Stepwise changes to a minibinder for a YgiT-family protein

The starting design was a helical minibinder of 77 residues, set against a putative zinc finger/helix-turn-helix protein of the YgiT family from Desulfuromonadia, possibly a single domain of it. All structures and binding changes described here came from computational prediction, and none was measured.

Target sequence: MNATRHDPRLVCPACANGKLVRETRTARYEYRGEILDYEQSGDWCSSCEEAVLTGDDMAATEELLLDFMRQVEQRQAGELARIRRKLKLTQKQAAALTGGGHNAFSRYERGEARPLPAIMHLFRILDRHPELLDELREGRKAG

Starting binder sequence: NEDDEILEELLEAVEEMKEELKGDLSLEELREMYFILKRIEKLVGKLDGSGQERDVFAKAYRLARKVAYKIEAKEAQ

Predicted complex (target, then binder):
């Protein structure tokens, strides 16, 4: 569907090859390593995956995208809290283990700050291998 | 954090484009602004900042939506 445009020069500005065609396709947004696939109406390129969106197209998916980002933030904060509790660590002890400030885990678990990817990786490893926690604590005392 | 510095630069760029939009931009300038903002939205999702990413995304997205409406208005003339 060609909304109100009749200009045959509607060439895809991203690839300079395809033509823009009005349709609905699956779009993708990546946030913190998580992916949302969602339906997006727009003027889509016939040759690549780019689209030109109208203001109404963007209005229709704004809340979906912001809700997705909020949900990712909440899941990561909740995952960190779950693992910390499983390991029987206070927030202060978890911060000490990872070199963060005393309030770091309070902020991470409330969604007020993002933990570094390395912190998430470490805790996910400890979730799967909790016996390694004792080795980390014993190794740190050697200094 | 390097990504926080990048996010701050992206936010500054969004705010500068917001001021530029108050002027009378050509259709070509509006289209360029639209695509820059769409690239900012994508970059923000891939950056490893300390927590400001969603705010920067929202500001870029909402400005791009406004730019899209202005493009539509100019194309209707």
């Amino acid at each position: 569907m060609n909304a109100t445009r009749h200009d045959p020069r509607l060439v895809c500005p991203a690839c300079a090859n395809g033509k823009l065609v009005r349709e609905t396709r699956t779009a993708r947004y990546e946030y913190r390593g998580e992916i949302l696939d969602y339906e997006q109406s727009g003027d889509w390129c016939s040759s690549c995956e780019e689209a030109v969106l109208t203001g109404d197209d963007m209005a229709a998916t704004e809340e979906l995208l912001l809700d997705f980002m909020r949900q990712v933030e909440q899941r990561q904060a909740g995952e960190l809290a779950r693992i910390r509790r499983k390991l029987k660590l206070t927030q202060k002890q978890a911060a000490a283990l990872t070199g963060g400030g005393h309030n770091a885990f309070s902020r991470y678990e409330r969604g007020e700050a993002r933990p570094l990817p390395a912190i998430m990786h470490l805790f996910r490893i400890l979730d799967r291998h909790p016996e390694l926690l004792d080795e980390l604590r014993e190794g740190r005392k050697a200094g | 954090n390097e990504d926080d510095e990048i996010l701050e630069e992206l936010l500054e760029a969004v705010e500068e484009m917001k001021e530029e939009l108050k002027g009378d931009l050509s259709l070509e300038e509006l289209r360029e602004m639209y695509f820059i903002l769409k690239r900012i939205e994508k970059l923000v999702g891939k950056l490893d900042g300390s927590g400001q990413e969603r705010d920067v995304f929202a500001k870029a997205y909402r400005l791009a939506r406004k730019v899209a409406y202005k493009i539509e208005a100019k194309e209707a003339q």

The binder's third helix lay along a helical stretch of the target. Its F57 and Y61 covered a largely nonpolar patch including target M58, L65, L66 and M69, flanked by salt bridges from binder R54 to target E73 and binder R65 to target E62. The second helix reached target P13, V52 and the strand around Y29, while the loop between these helices held target R114.

Each step altered the incumbent, the best design up to that point. Replacements always refer to the binder, and target residues are labelled as such.

Step 1. Under Y to F at position 34, E to A at 41, D to M at 48 and R to Y at 54, predicted affinity went down. The binder settled differently, and none of the new residues kept a steady contact. The salt bridges from D48 to target R114 and from R54 to target E73 were gone, as uncharged side chains cannot form them. No single replacement could be blamed, and the starting design stayed.

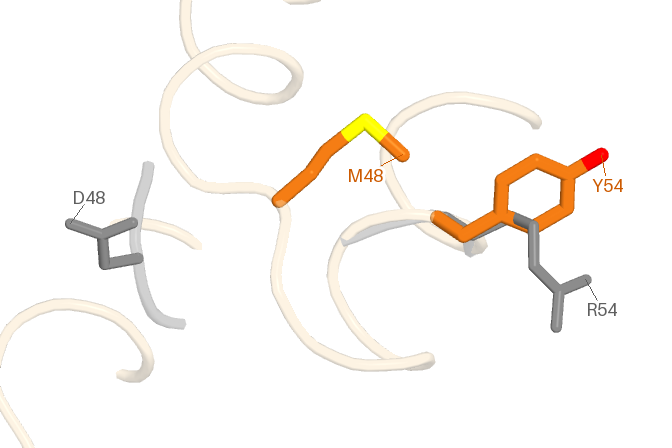
Positions 54 (R to Y) and 48 (D to M), with the old binder laid onto the new pose and no target residue near enough to draw; in close-ups, old side chains are gray, new ones orange and target residues blue. Dashes in these pictures mark polar contacts in a single prediction; the text follows the consensus of the predictions, so the two can differ.

Step 2. R to Y at position 54, A to N at 58, Y to R at 61 and A to L at 64, when placed in the incumbent, shifted predicted binding sharply for the worse. No reliable pose emerged. All four lay in the third helix, where R54 and Y61 had packed broadly against the target. Losing both may have undone that face, and the set was dropped.

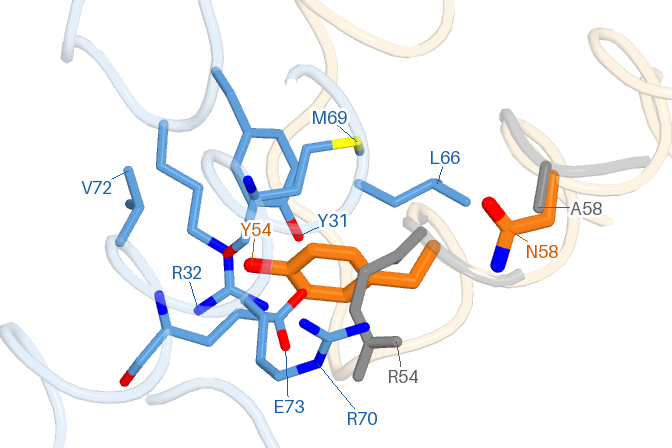
R to Y at 54 and A to N at 58, overlaid on the earlier pose near target L66, M69, R70 and E73.

Step 3. The variant with Y to F at position 34, F to W at 35, F to V at 57 and Y to T at 69 was predicted to be a far worse binder than the incumbent. In its altered pose, W35 met target L97, T98 and G99, and the other three found no stable partner. Shrinking the aromatic side chains at 57 and 69 plausibly removed too much packing. The incumbent stood.

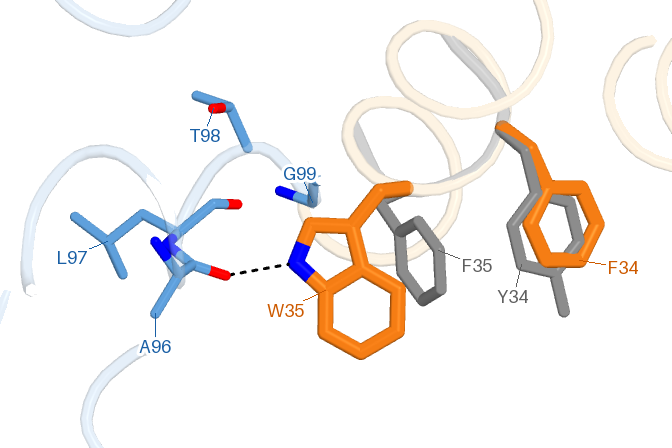
F to W at 35 and Y to F at 34 near target L97, T98 and G99, with the old binder laid onto the new pose.

Step 4. The predicted effect of Y to H at position 61 with E to D at 72 was a large loss of binding. The model could not place this rejected variant with confidence. Y61 had hydrogen-bonded to target T61 and the M58 backbone, and E72 to the target G55 backbone. Both new side chains were shorter and may have fallen short of those partners.

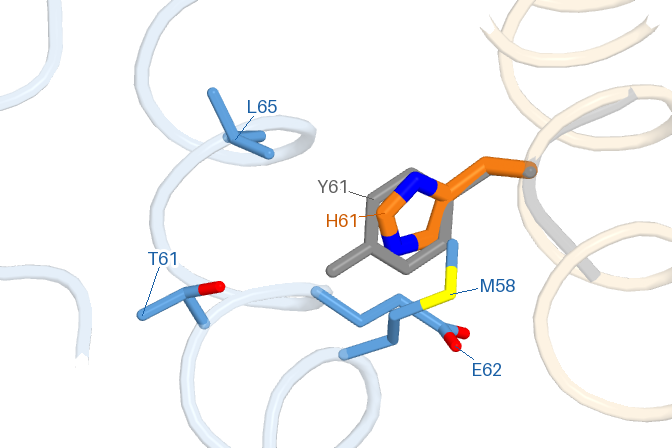
Y to H at 61, with target M58, T61, E62 and L65.

Step 5. What D to E at position 48 did to predicted binding was leave it about as it was. D48 had formed a salt bridge with target R114 and packed against it and P117, whereas the longer E48 only packed against R114. That particular salt bridge therefore seemed dispensable. The incumbent kept its aspartate.

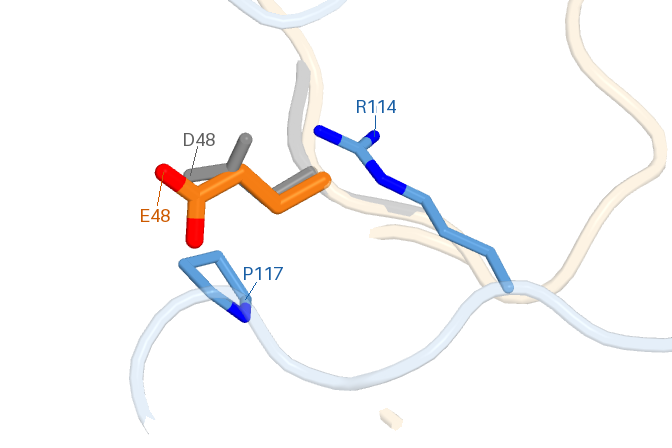
D to E at 48, with target R114 and P117.

Step 6. With Y to M at position 61, the binder was predicted to bind more weakly than the incumbent. Methionine touched target E62 and L66 but gave up both of the tyrosine's hydrogen bonds and its packing on target M58 and L65. Binder Y34 picked up target M58, while binder Y69 stopped packing on target D56. A nonpolar chain apparently could not stand in for a ring tipped with a hydroxyl, so Y61 stayed.

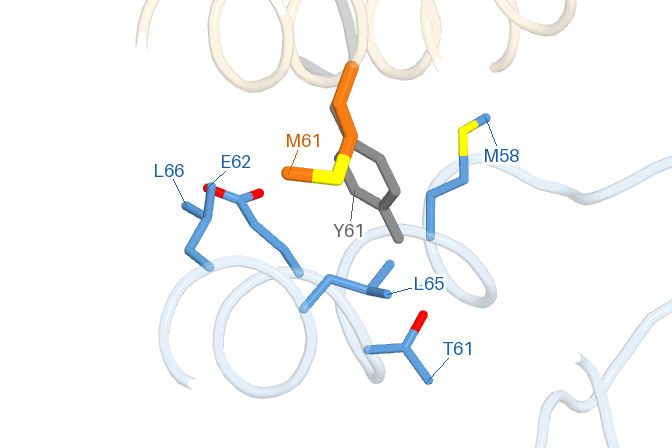
Y to M at 61, with target M58, T61, E62, L65 and L66.

Step 7. Under F to Y at position 35 and F to Q at 57, predicted affinity held roughly steady. The pose changed, however: Y35 rested on target T98 and G99, and Q57 made none of the contacts F57 had made with target Y29, L65, L66 and M69. The tie thus did not show that glutamine suited the original nonpolar patch. Neither replacement was kept.

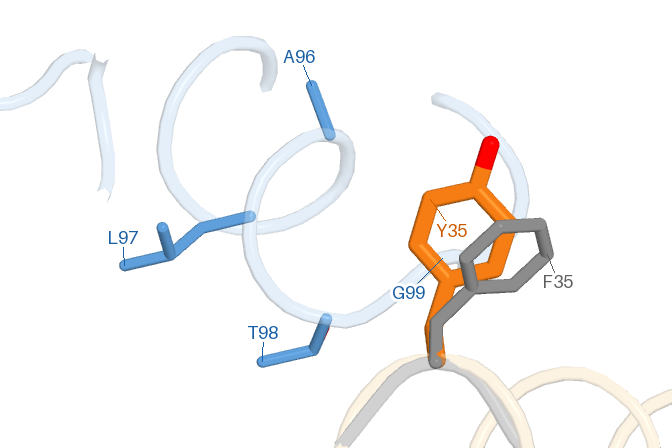
F to Y at 35 near target L97, T98 and G99, with the old binder laid onto the new pose.

Step 8. E to Q at position 41, R to Q at 54, R to K at 62 and Y to R at 69, when placed in the incumbent, shifted predicted binding very unfavorably. No trustworthy complex was obtained, and the set was discarded. Glutamine could not reproduce R54's salt bridge to target E73, and arginine lacked the ring that Y69 had laid on target G55 and D56. Either might have contributed.

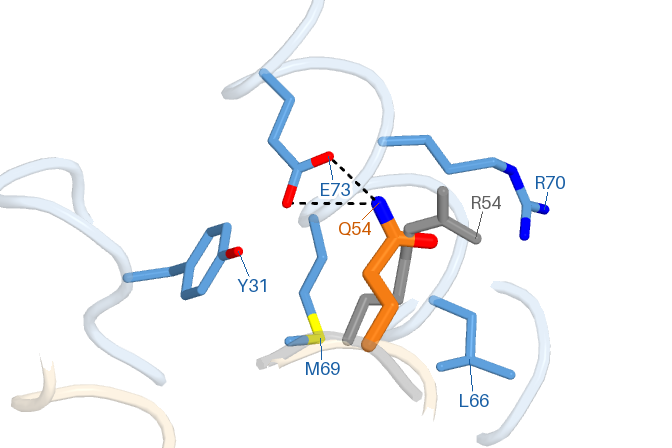
R to Q at 54, with target Y31, L66, M69, R70 and E73.

Step 9. The variant with E to A at position 41 alone was predicted to be a better binder than the incumbent, and took its place. The hydrogen bond to target Y29 survived because it used the binder's backbone. Nearby, binder K38 gained a salt bridge to target E50 and a hydrogen bond to the target A51 backbone, though binder E53 stopped packing on target Y31. Removing the glutamate may have freed K38 to turn toward the target. The same replacement had been in the weaker set of step 1, showing how a group can hide a useful change.

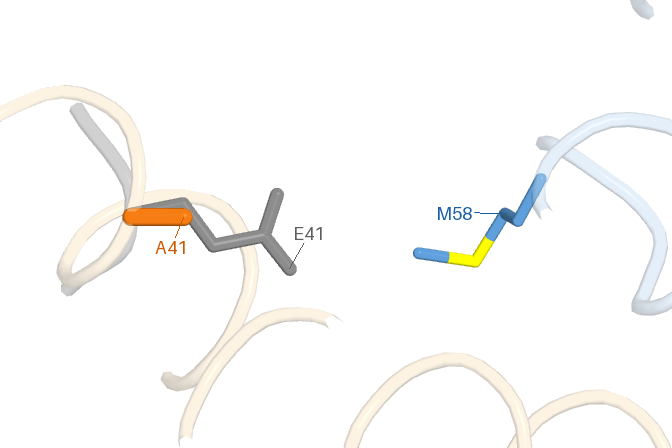
E to A at 41, with target M58.

Step 10. The predicted effect of Y to I at position 61 was reduced binding relative to the new incumbent. Isoleucine packed only against target E62 and offered no side-chain hydrogen bonds. Binder E53 regained target Y31, but Y69 again lost its packing on target D56. As with methionine, the site appeared to need tyrosine's reach and hydroxyl, and Y61 was retained.

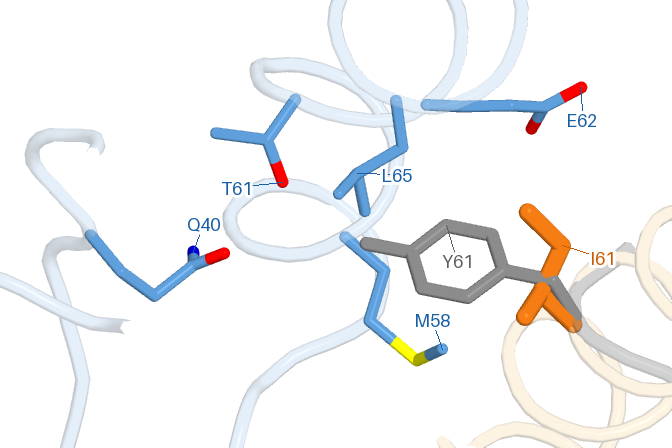
Y to I at 61, with target Q40, M58, T61, E62 and L65.

Step 11. What F to Y at position 57 and Y to I at 61 did to predicted binding was weaken it greatly. This pair gave no dependable pose and was set aside. Since isoleucine alone had cost less, the extra hydroxyl at 57 probably added to the damage, perhaps by sitting poorly among target L65, L66 and M69.

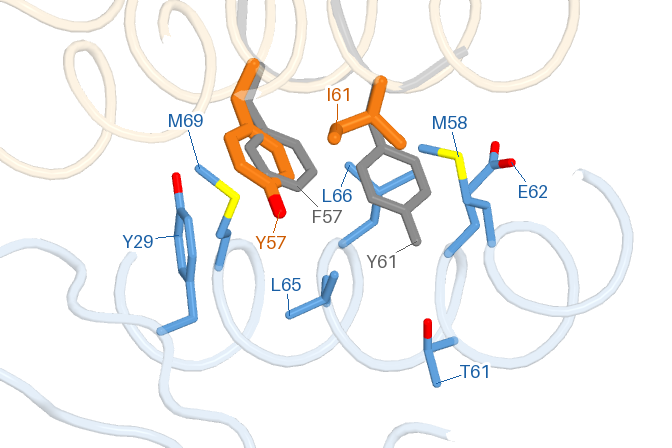
Y to I at 61 and F to Y at 57, overlaid on the earlier pose near target Y29, M58, L65, L66 and M69.

Step 12. With F to W at position 35, K to Q at 46, Y to V at 61 and E to P at 72, the binder was expected to bind more weakly than the incumbent. W35 added packing on target V52, and position 46 still only grazed target E30. However, V61 scarcely reached target M58 and E62, helix-disrupting proline lost E72's hold on target T54 and G55, and binder R39 lost its salt bridge to target E50. Those losses presumably prevailed, and nothing was carried forward.

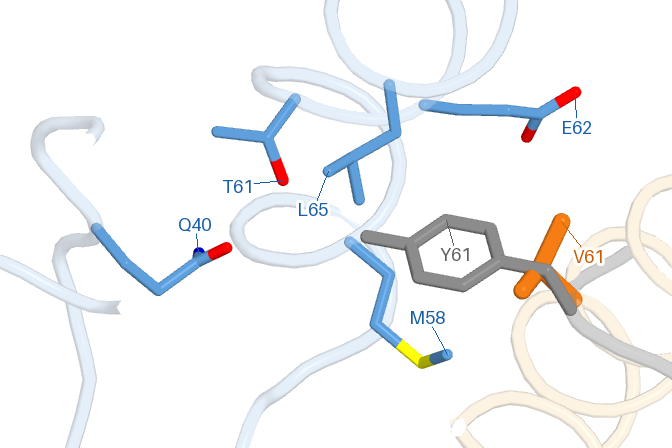
Y to V at 61, with target Q40, M58, T61, E62 and L65.

Step 13. Under I to T at position 36, K to R at 38, D to E at 48 and A to G at 64, predicted affinity went up, and all four entered the incumbent. R38 packed on target L53, giving up the lysine's bonds to target E50 and A51. Position 36 stayed out of contact, E48 and G64 only brushed the target, and binder R39 lost its salt bridge to target E50. These contacts, mostly losses, did not explain the gain.

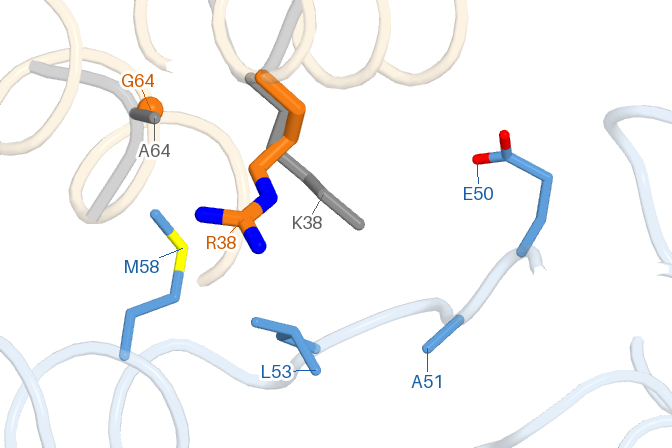
K to R at 38 and A to G at 64, with target E50, A51, L53 and M58.

Step 14. R to N at position 31 and V to S at 44, when placed in the incumbent, favorably shifted predicted binding, and both were kept. R31 had sat close to target R9, so neutral asparagine may have relieved repulsion between positive charges. Serine, like valine, only skimmed target Y29, and binder Y34 stopped packing on target V52. Charge relief was a plausible reason, but neither replacement was tested alone.

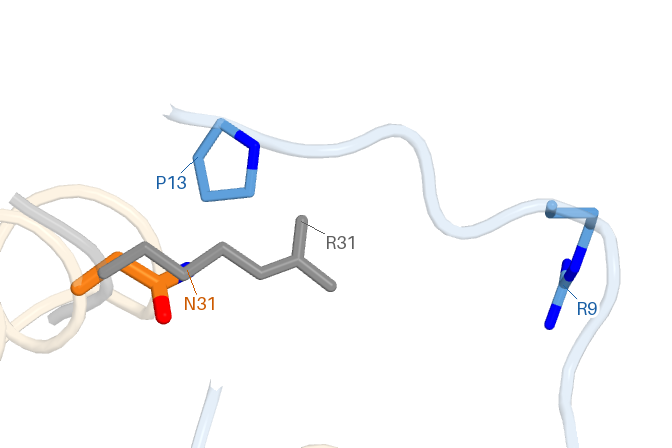
R to N at 31, with target R9 and P13.

Step 15. The variant with S to I at position 44, K to R at 46, E to Y at 48 and F to V at 57 was predicted to be a far worse binder than the incumbent. The binder moved, with R46 pairing with target E135 where K46 had packed on target E30. The other three had no lasting contacts. Valine was probably too small to fill F57's place, though its share was uncertain. The set was rejected.

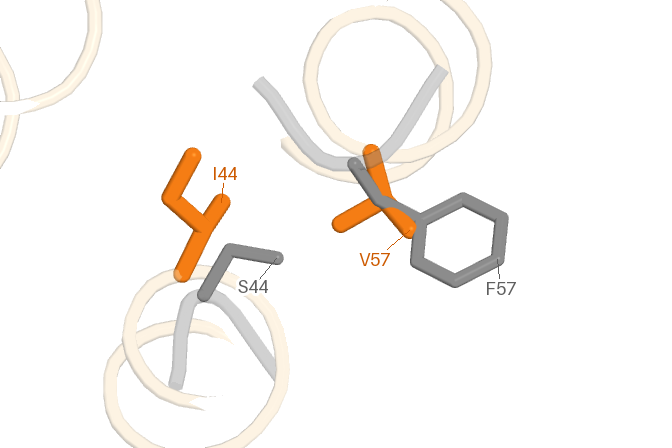
F to V at 57 and S to I at 44, with the old binder laid onto the new pose and no target residue near enough to draw.

Step 16. With K to E at position 18, F to A at 35, R to V at 38 and L to E at 43, predicted binding was comparable to the incumbent's. Positions 18 and 43 made no steady contact before or after. A35 lost target P13 and V52, and V38 exchanged packing on target L53 for a faint touch on M58. This edge of the interface seemed tolerant, and the incumbent remained.

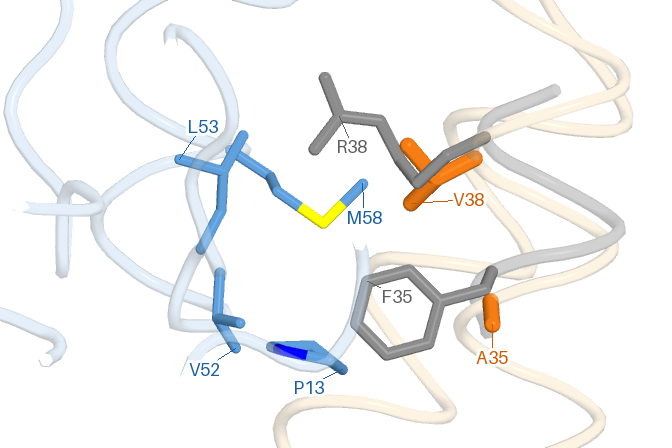
F to A at 35 and R to V at 38, with target P13, V52, L53 and M58.

Step 17. What F to A at position 35 did to predicted binding, by itself, was leave it essentially unchanged. The ring's packing on target P13 and V52 again vanished, suggesting that this contact contributed little. With no gain, F35 stayed.

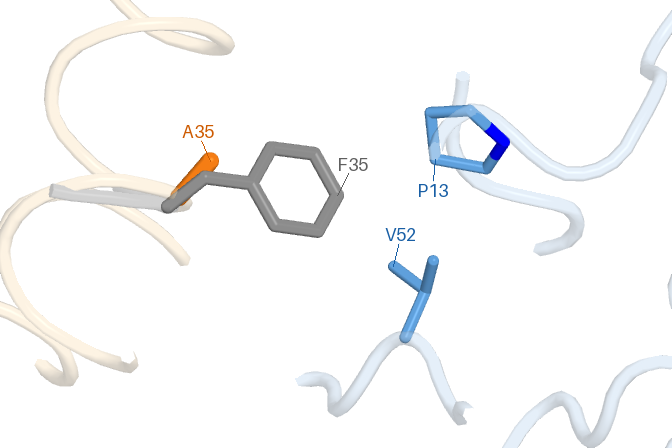
F to A at 35, with target P13 and V52.

The best design overall came from step 14. It carried N31, T36, R38, A41, S44, E48 and G64, had a confidently modelled interface, and was predicted to bind far better than the start.

Final binder sequence: NEDDEILEELLEAVEEMKEELKGDLSLEELNEMYFTLRRIAKLSGKLEGSGQERDVFAKAYRLGRKVAYKIEAKEAQ

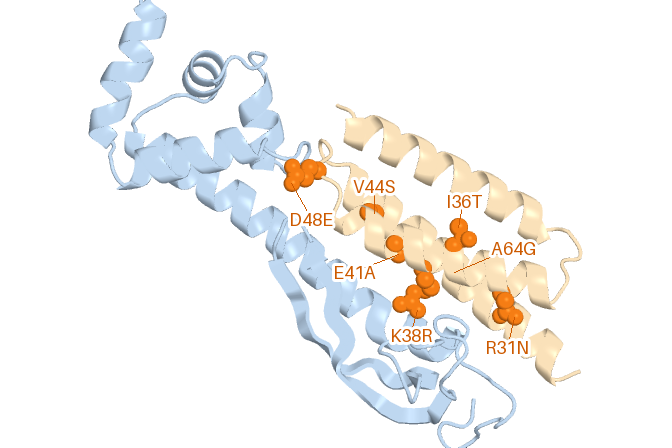
The whole final complex, with the target pale blue, the binder pale orange and side chains that differ from the start as orange spheres.

For this target, the predictions favored an intact third helix. The clearest requirement was tyrosine at binder position 61, packing on target M58, E62 and L65 while hydrogen-bonding to target T61 and the M58 backbone. Phenylalanine at 57 suited the patch of target Y29, L65, L66 and M69, and every variant lacking it changed pose or had no reliable one. The best design also kept arginines at 54 and 65 for target E73 and E62, with Y69 and E72 against target T54 to D56, although none was tested singly.

Along the second helix and loop, backbone hydrogen bonds to target Y29, R32 and R114 persisted. The predictions favored alanine over glutamate at 41 and, less certainly, a neutral residue at 31 near target R9. Position 35 did not need its ring, and 48 accepted either acidic residue. The changes to avoid were smaller or purely nonpolar side chains at 61, an added hydroxyl or a small side chain at 57, and several losses along the third helix at once.